# Fitting a nanobody to a MazF family protein

This site on a Limosilactobacillus protein from a MazF family toxin-antitoxin system poses a mixed chemical problem: a binder must cover exposed hydrophobic side chains while accommodating closely spaced positive and negative charges. All structures and binding outcomes here were predicted, and none was measured.

Target sequence: MRTNQIYTAYVSWGLDGKRRPVLIVEDKNKNVFCYRITSKYKNKSERIKKNYFPLMDWKIEGLDKQSYIDVGDIIKLSKEHVSFRLVGELSIRDIEALVEFIRNRYEI

Starting nanobody: EVQLVESGGGLVQPGGSLRLSCAASGFTDFSYQMIGWVRRAPGKGEELVAYIDLFDESTDYADSVKGRFTISADISKNTAYLQMNSLRVEDTAVYYCAKLRMFHPDDYDHWGQGTLVTVSS

Here is the predicted structure of the unmutated complex.
């Protein structure tokens, strides 16, 4: 997996399971480090919304609706327990905007 | 400290309904959490019957309860709910609210004290 690719991550919990979009940050050994992606923005606290980067090109990036990258929480996923499926990758303008979005958080 | 407190259990006839509540406290942000309902019947293991992932608002159910149980949450009240309809004798169990870890199956971080549901004539 390459940085800035979008995958779905699947775990069943012994039930039907759900595929959830994630942005690949780093693929390292048996683990993948990701940001989570969601279309659910409206009902979040203002503190959480500050970490949500709005994708501009979500359609061509392989997503069904307006989606946000949560840069406030990097997660570690095991390749042994999680099934990954490629969906797309960030556009160049979303990569550039994301880098600036993350940089501005650290300057405040 | 994270705490989960279940309520709403009781005695009900087959075909009846109950609504369980899970009051959560001590989370920095409840809307990041994944909350499940797990039940234990005498002489049986644990069964995850439903969960809600508040990050993406997705839900999932065990086949044994699909169409009868509905999980939901009110983020403003830090509370999750399990609406149980068309109850059957085999639904008799202690029901626990649990915090699930994202992408870590069978790894429950915190449990409540449980609430007893008895379905009997």
């Amino acid at each position: 997996m390459r940085t800035n690719q979008i995958y779905t991550a699947y775990v069943s919990w012994g039930l039907d399971g759900k595929r959830r979009p994630v942005l690949i940050v780093e693929d390292k050994n048996k683990n993948v480090f990701c940001y989570r992606i969601t279309s659910k923005y409206k009902n979040k606290s203002e503190r959480i919304k500050k970490n949500y980067f709005p994708l501009m090109d979500w359609k061509i990036e392989g997503l069904d609706k307006q989606s946000y990258i949560d840069v406030g929480d990097i997660i570690k996923l095991s390749k042994e327990h999680v099934s990954f499926r490629l969906v797309g990758e960030l556009s160049i303008r979303d990569i550039e905007a994301l880098v600036e979005f993350i940089r501005n958080r650290y300057e405040i | 400290e994270v705490q989960l407190v279940e309520s709403g259990g009781g005695l009900v006839q087959p075909g009846g309904s109950l609504r369980l509540s899970c009051a959560a406290s001590g989370f920095t942000d409840f809307s990041y959490q994944m909350i499940g309902w797990v039940r234990r019947a005498p002489g049986k293991g644990e069964e995850l019957v439903a969960y809600i992932d508040l990050f993406d608002e997705s839900t999932d159910y065990a086949d044994s309860v699909k169409g009868r149980f509905t999980i939901s949450a009110d983020i403003s009240k830090n509370t999750a709910y399990l609406q149980m309809n068309s109850l059957r004798v085999e639904d008799t169990a202690v029901y626990y609210c649990a915090k699930l870890r994202m992408f870590h199956p069978d790894d429950y971080d915190h449990w409540g004290q449980g609430t007893l549901v008895t379905v009997s004539s």

Numbering runs sequentially along each chain, without an antibody scheme. Each candidate was made from and compared with the baseline, the best design up to that point.

## S to L at position 31

Binder S31, in CDR1, only grazed target K44 and I48. Leucine was computed to be strongly unfavorable and was dropped. No reliable pose emerged, but a branched hydrocarbon may be ill suited to this partly polar spot.

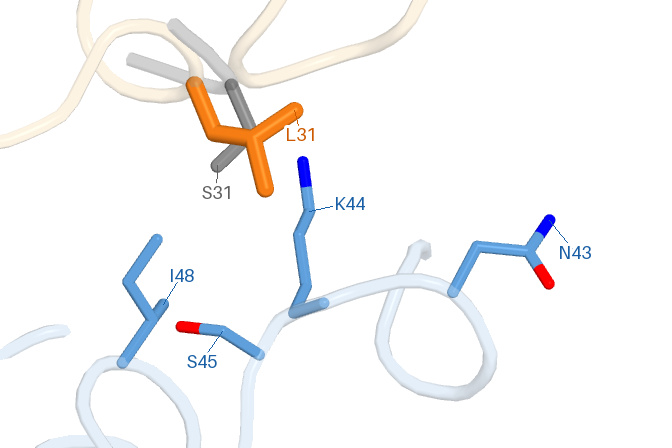
S to L at position 31, with the old side chain gray, the new one orange, and target N43, K44, S45 and I48 blue. Only one of the repeated predictions is pictured each time, with dashes for its possible hydrogen bonds; the description keeps to bonds found in a majority of the models.

## M to I at position 34 and R to I at position 101

Binder M34 rested against target W13, which binder R101 brushed. Together the mutations were expected to hurt, and the baseline stood. The complex could not be modelled confidently. Beta-branched side chains may fit poorly around the tryptophan, though neither mutation could be blamed alone.

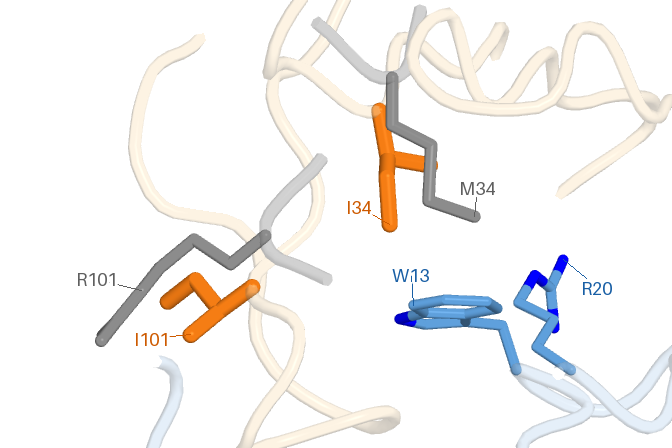
M to I at position 34 and R to I at position 101, with target W13 and R20.

## F to Q at position 55

In CDR2, binder F55 lay against target R36, I37, T38 and D70, with a backbone hydrogen bond to K44. Glutamine was expected to hurt badly and was not kept. The binder had no dependable placement, suggesting that the ring's broad nonpolar face mattered.

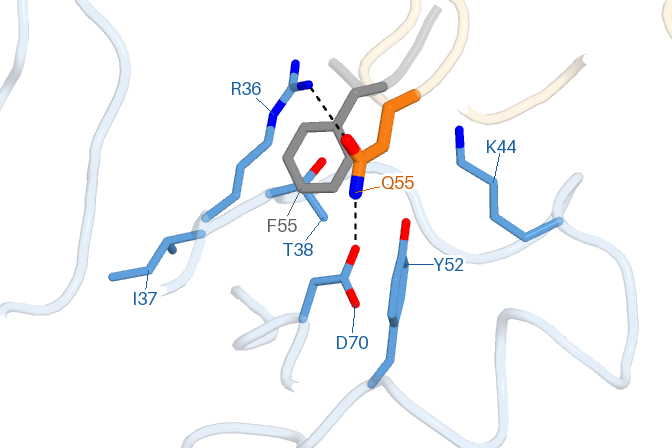
F to Q at position 55, among target R36, I37, T38 and D70.

## Y to K at position 32 and S to N at position 58

Binder Y32 contacted target I48 and hydrogen-bonded to D70, while binder S58 leaned on target K18. The pair was computed to be favorable and became the baseline.

K32 still touched target I48 and formed salt bridges with D70 and D73, which probably outweighed its proximity to the positive R36. N58 stayed against target K18. Elsewhere, binder D56 and E57 gained hydrogen bonds, while Y51 and D53 lost contacts.

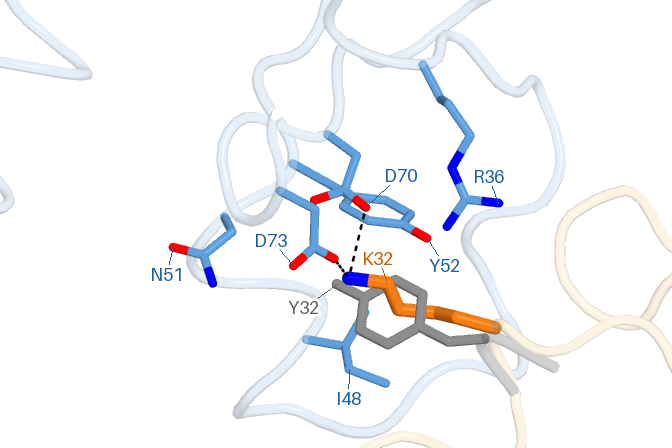
Y to K at position 32, with target R36, I48, D70 and D73.

## D to F at position 29

Binder D29 formed a salt bridge with target R47 and touched I48, though it sat near the acidic D73. Phenylalanine was computed to be unfavorable, so aspartate stayed. No trustworthy pose resulted, but removing the charge pair was a plausible cause.

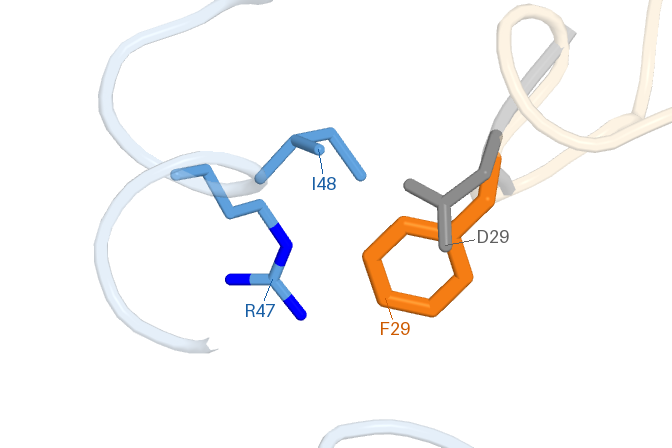
D to F at position 29, beside target R47 and I48.

## S to F at position 31

Binder S31 still made only glancing contact with target K44 and I48. This mutation was expected to hurt severely and was discarded. As with leucine, the binding geometry was uncertain, again suggesting that hydrophobic bulk was unwelcome here.

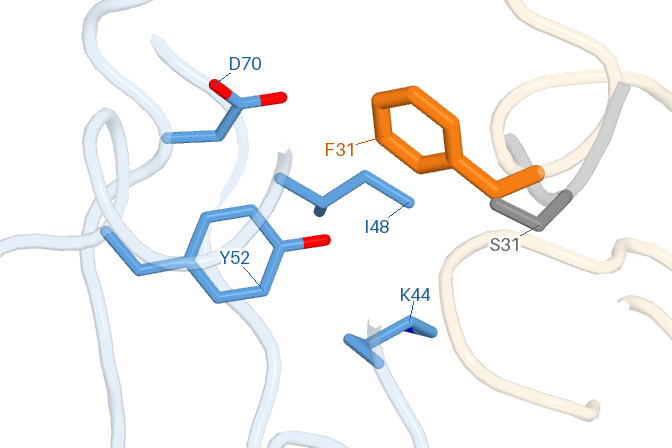
S to F at position 31, with target K44, I48, Y52 and D70.

## S to E at position 31 and F to G at position 103

While binder S31 skimmed target K44 and I48, F103 in CDR3 covered target A9, V11, R20, I75 and L77. The combination was expected to help and was carried forward.

E31 hydrogen-bonded to the side chain and backbone of target S45 and lay against I48. G103 hardly touched the target. Glutamate may have supplied the polar partner that leucine and phenylalanine could not, and glycine may have let CDR3 relax, but their contributions were not separated.

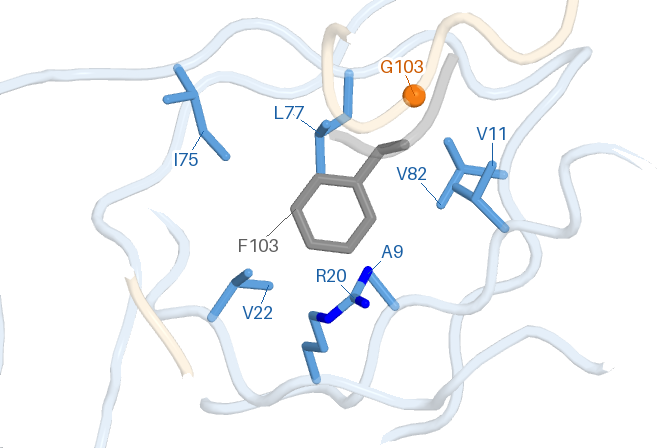
F to G at position 103, with target A9, V11, R20, I75 and L77.

## P to M at position 105

Binder P105 sat against target V11 and W13. Methionine was computed to be favorable and joined the baseline.

M105 reached target H81, and binder G103 gained a main-chain hydrogen bond with the backbone of target S78, although binder D56 lost its salt bridge to target R20. Releasing proline's constraint probably allowed the loop to settle differently.

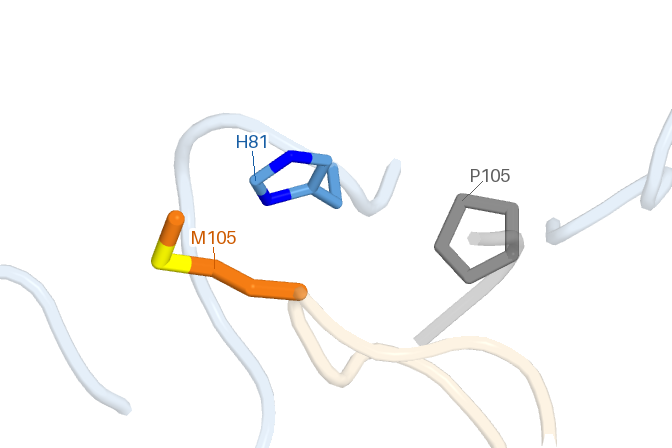
P to M at position 105 near target H81, with the old binder laid onto the new pose.

## N to S at position 58

Binder N58 rested on target K18. Restoring serine was computed to be about neutral, and the baseline kept asparagine. Serine made the same contact, while binder D56 traded a hydrogen bond to target T38 for a salt bridge to R20. This pointed to binder K32 as the source of the earlier paired gain.

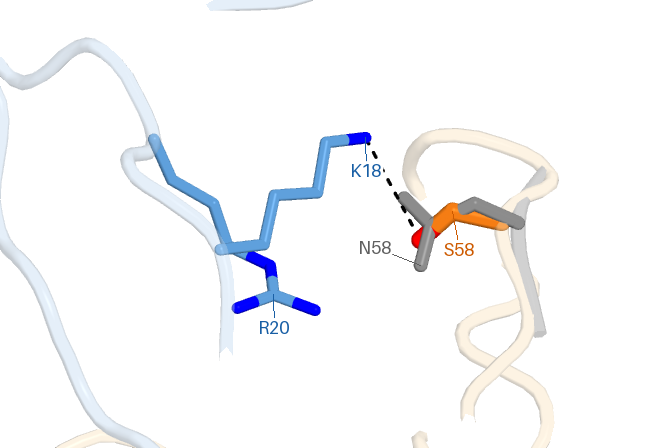
N to S at position 58, beside target K18 and R20.

## F to H at position 55 and E to K at position 57

Binder F55 covered the patch around target R36, and binder E57 touched target K40 and paired with K44. The candidate was computed to be highly unfavorable and was set aside. It had no convincing pose. A more polar ring, a positive charge facing lysines, or both could have been responsible.

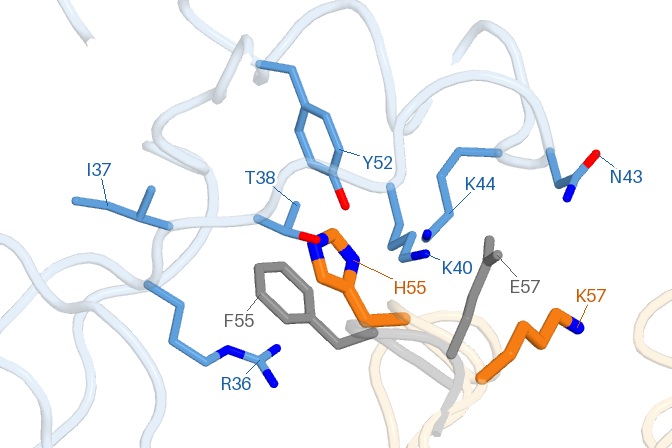
F to H at position 55 and E to K at position 57, laid onto the earlier pose near target R36, K40 and K44.

## E to D at position 57 and R to K at position 101

Binder E57 bridged to target K44, and binder R101 made a backbone hydrogen bond to target W13. These charge-preserving mutations were expected to hurt greatly, and neither was kept.

D57 touched target K40 and hydrogen-bonded to N43 but lacked the salt bridge, while K101 retained the backbone bond. The acid's shorter reach was one likely cause, though a cost from losing arginine could not be excluded.

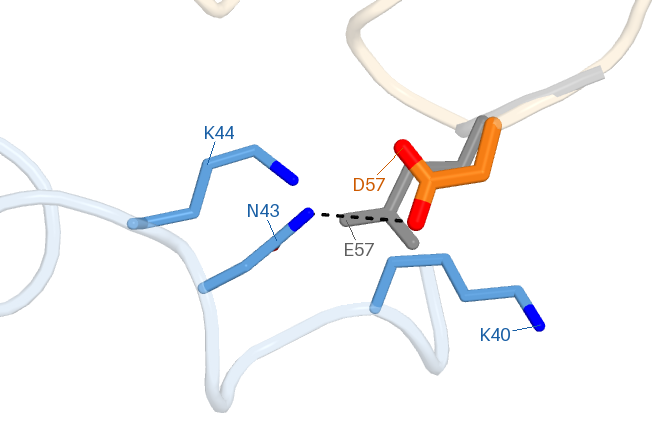
E to D at position 57, with target K40, N43 and K44.

## E to H at position 31 and G to L at position 103

Binder E31 hydrogen-bonded to target S45, and binder G103 to the backbone of target S78. Computed to be very unfavorable, the pair left the baseline unchanged. No reliable complex emerged. Histidine may have disrupted the S45 bonds, or leucine may have crowded the loop's close approach.

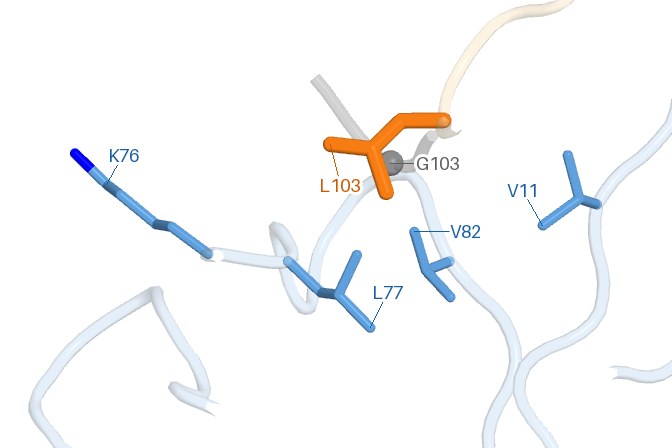
G to L at position 103, among target V11, K76, L77 and V82.

## F to E at position 55

The ring of binder F55 spanned target R36, I37, T38 and D70. Glutamate was expected to hurt substantially and was rejected.

E55 gained a salt bridge to target R36 and a hydrogen bond to Y52, but gave up I37 and T38 and put negative charge beside D70. The new polar bonds apparently could not repay the lost packing and added repulsion.

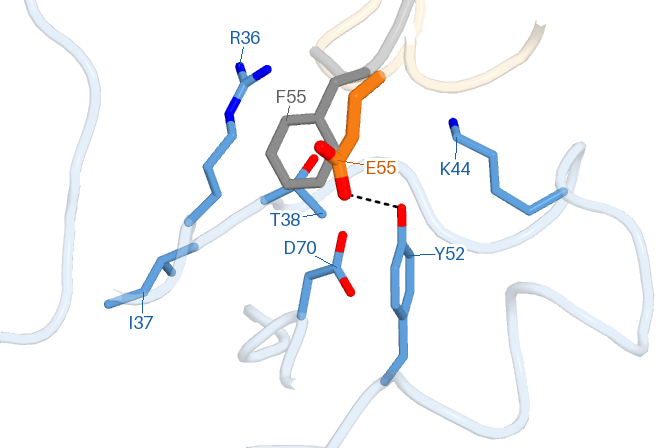
F to E at position 55, with target R36, I37, T38, Y52 and D70.

## H to F at position 104

Binder H104 had no persistent contact with the target. Phenylalanine was computed to be strongly unfavorable, so histidine remained. F104 merely brushed target K76 and H81, and binder D60 lost its packing against target D16. These small changes did not explain so large a penalty.

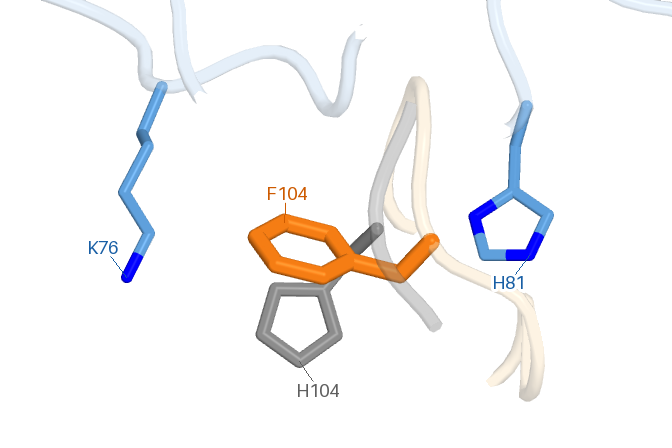
H to F at position 104, near target K76 and H81.

## K to Y at position 32

Binder K32 paired with target D70 and D73, touched I48 and made a backbone hydrogen bond to R36. Returning to tyrosine was expected to hurt badly, and lysine stayed. Although the pose was uncertain, this single reversal supported the inference that the two target aspartates favor a positive partner.

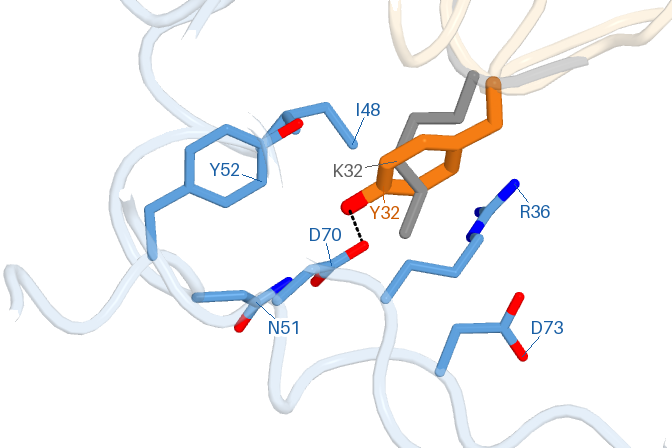
K to Y at position 32, with target R36, I48, D70 and D73.

## D to S at position 53 and F to Y at position 55

Binder D53 formed a salt bridge with target R20, while binder F55 occupied its patch by target R36. The pair was computed to be highly unfavorable and was dropped. Without a dependable pose, the lost charge and the cost of burying a hydroxyl both remained possible explanations.

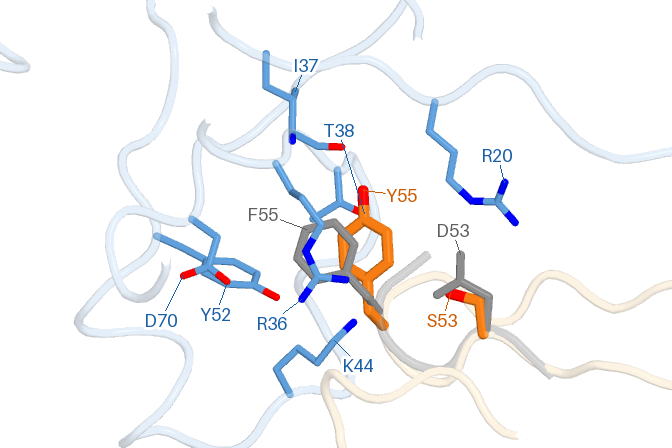
D to S at position 53 and F to Y at position 55, laid onto the earlier pose near target R20, R36 and D70.

## E to Q at position 57 and L to M at position 100

Binder E57 engaged target K40 and K44, and binder L100 lay against target W13. These mutations were expected to hurt severely and were not adopted.

Q57 and M100 kept their respective packing, but the salt bridge to target K44 disappeared, as did hydrogen bonds from binder Y51 and D60. The result fitted a need for glutamate's charge, although position 57 was never changed alone.

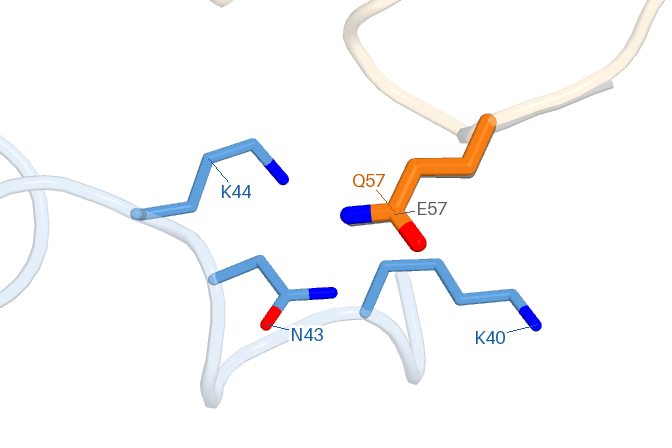
E to Q at position 57, with target K40, N43 and K44.

## The best design and what the target wants

The best candidate arose from P to M at position 105 and carried E31, K32, N58, G103 and M105. It was computed to be far more favorable than the start, with a confidently modelled interface.

Final nanobody: EVQLVESGGGLVQPGGSLRLSCAASGFTDFEKQMIGWVRRAPGKGEELVAYIDLFDENTDYADSVKGRFTISADISKNTAYLQMNSLRVEDTAVYYCAKLRMGHMDDYDHWGQGTLVTVSS

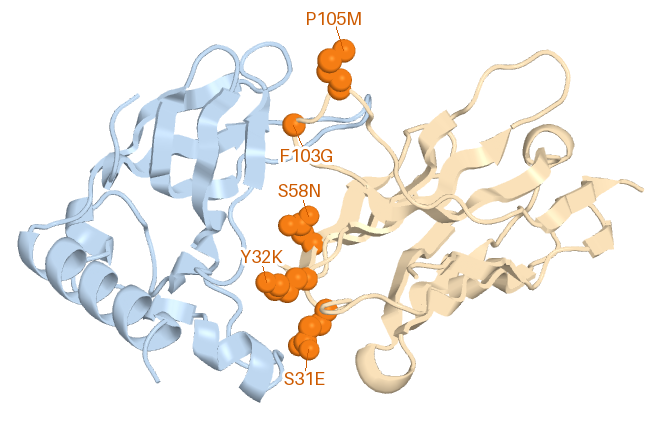
The final complex, with the target pale blue, the binder pale orange, and side chains that differ from the start as orange spheres.

The predictions most clearly favored two binder residues: phenylalanine at 55, against target R36, I37 and T38, and lysine at 32, facing target D70 and D73. They also favored acids at binder positions 29, 31, 53 and 57, meeting target R47, S45, R20 and K44 respectively, though support for the last three came from paired mutations. Position 58 accepted serine or asparagine.

In the model, binder M34, L48, Y51 and L100 gave target W13 a hydrophobic cover. In CDR3, the predictions preferred methionine to proline at 105, alongside a glycine at 103 that bonded to the target backbone. They disfavored hydrophobic bulk at 29 and 31, phenylalanine at 104, polar replacements at 55, and every pair that shortened, neutralized or reversed the acid at 57.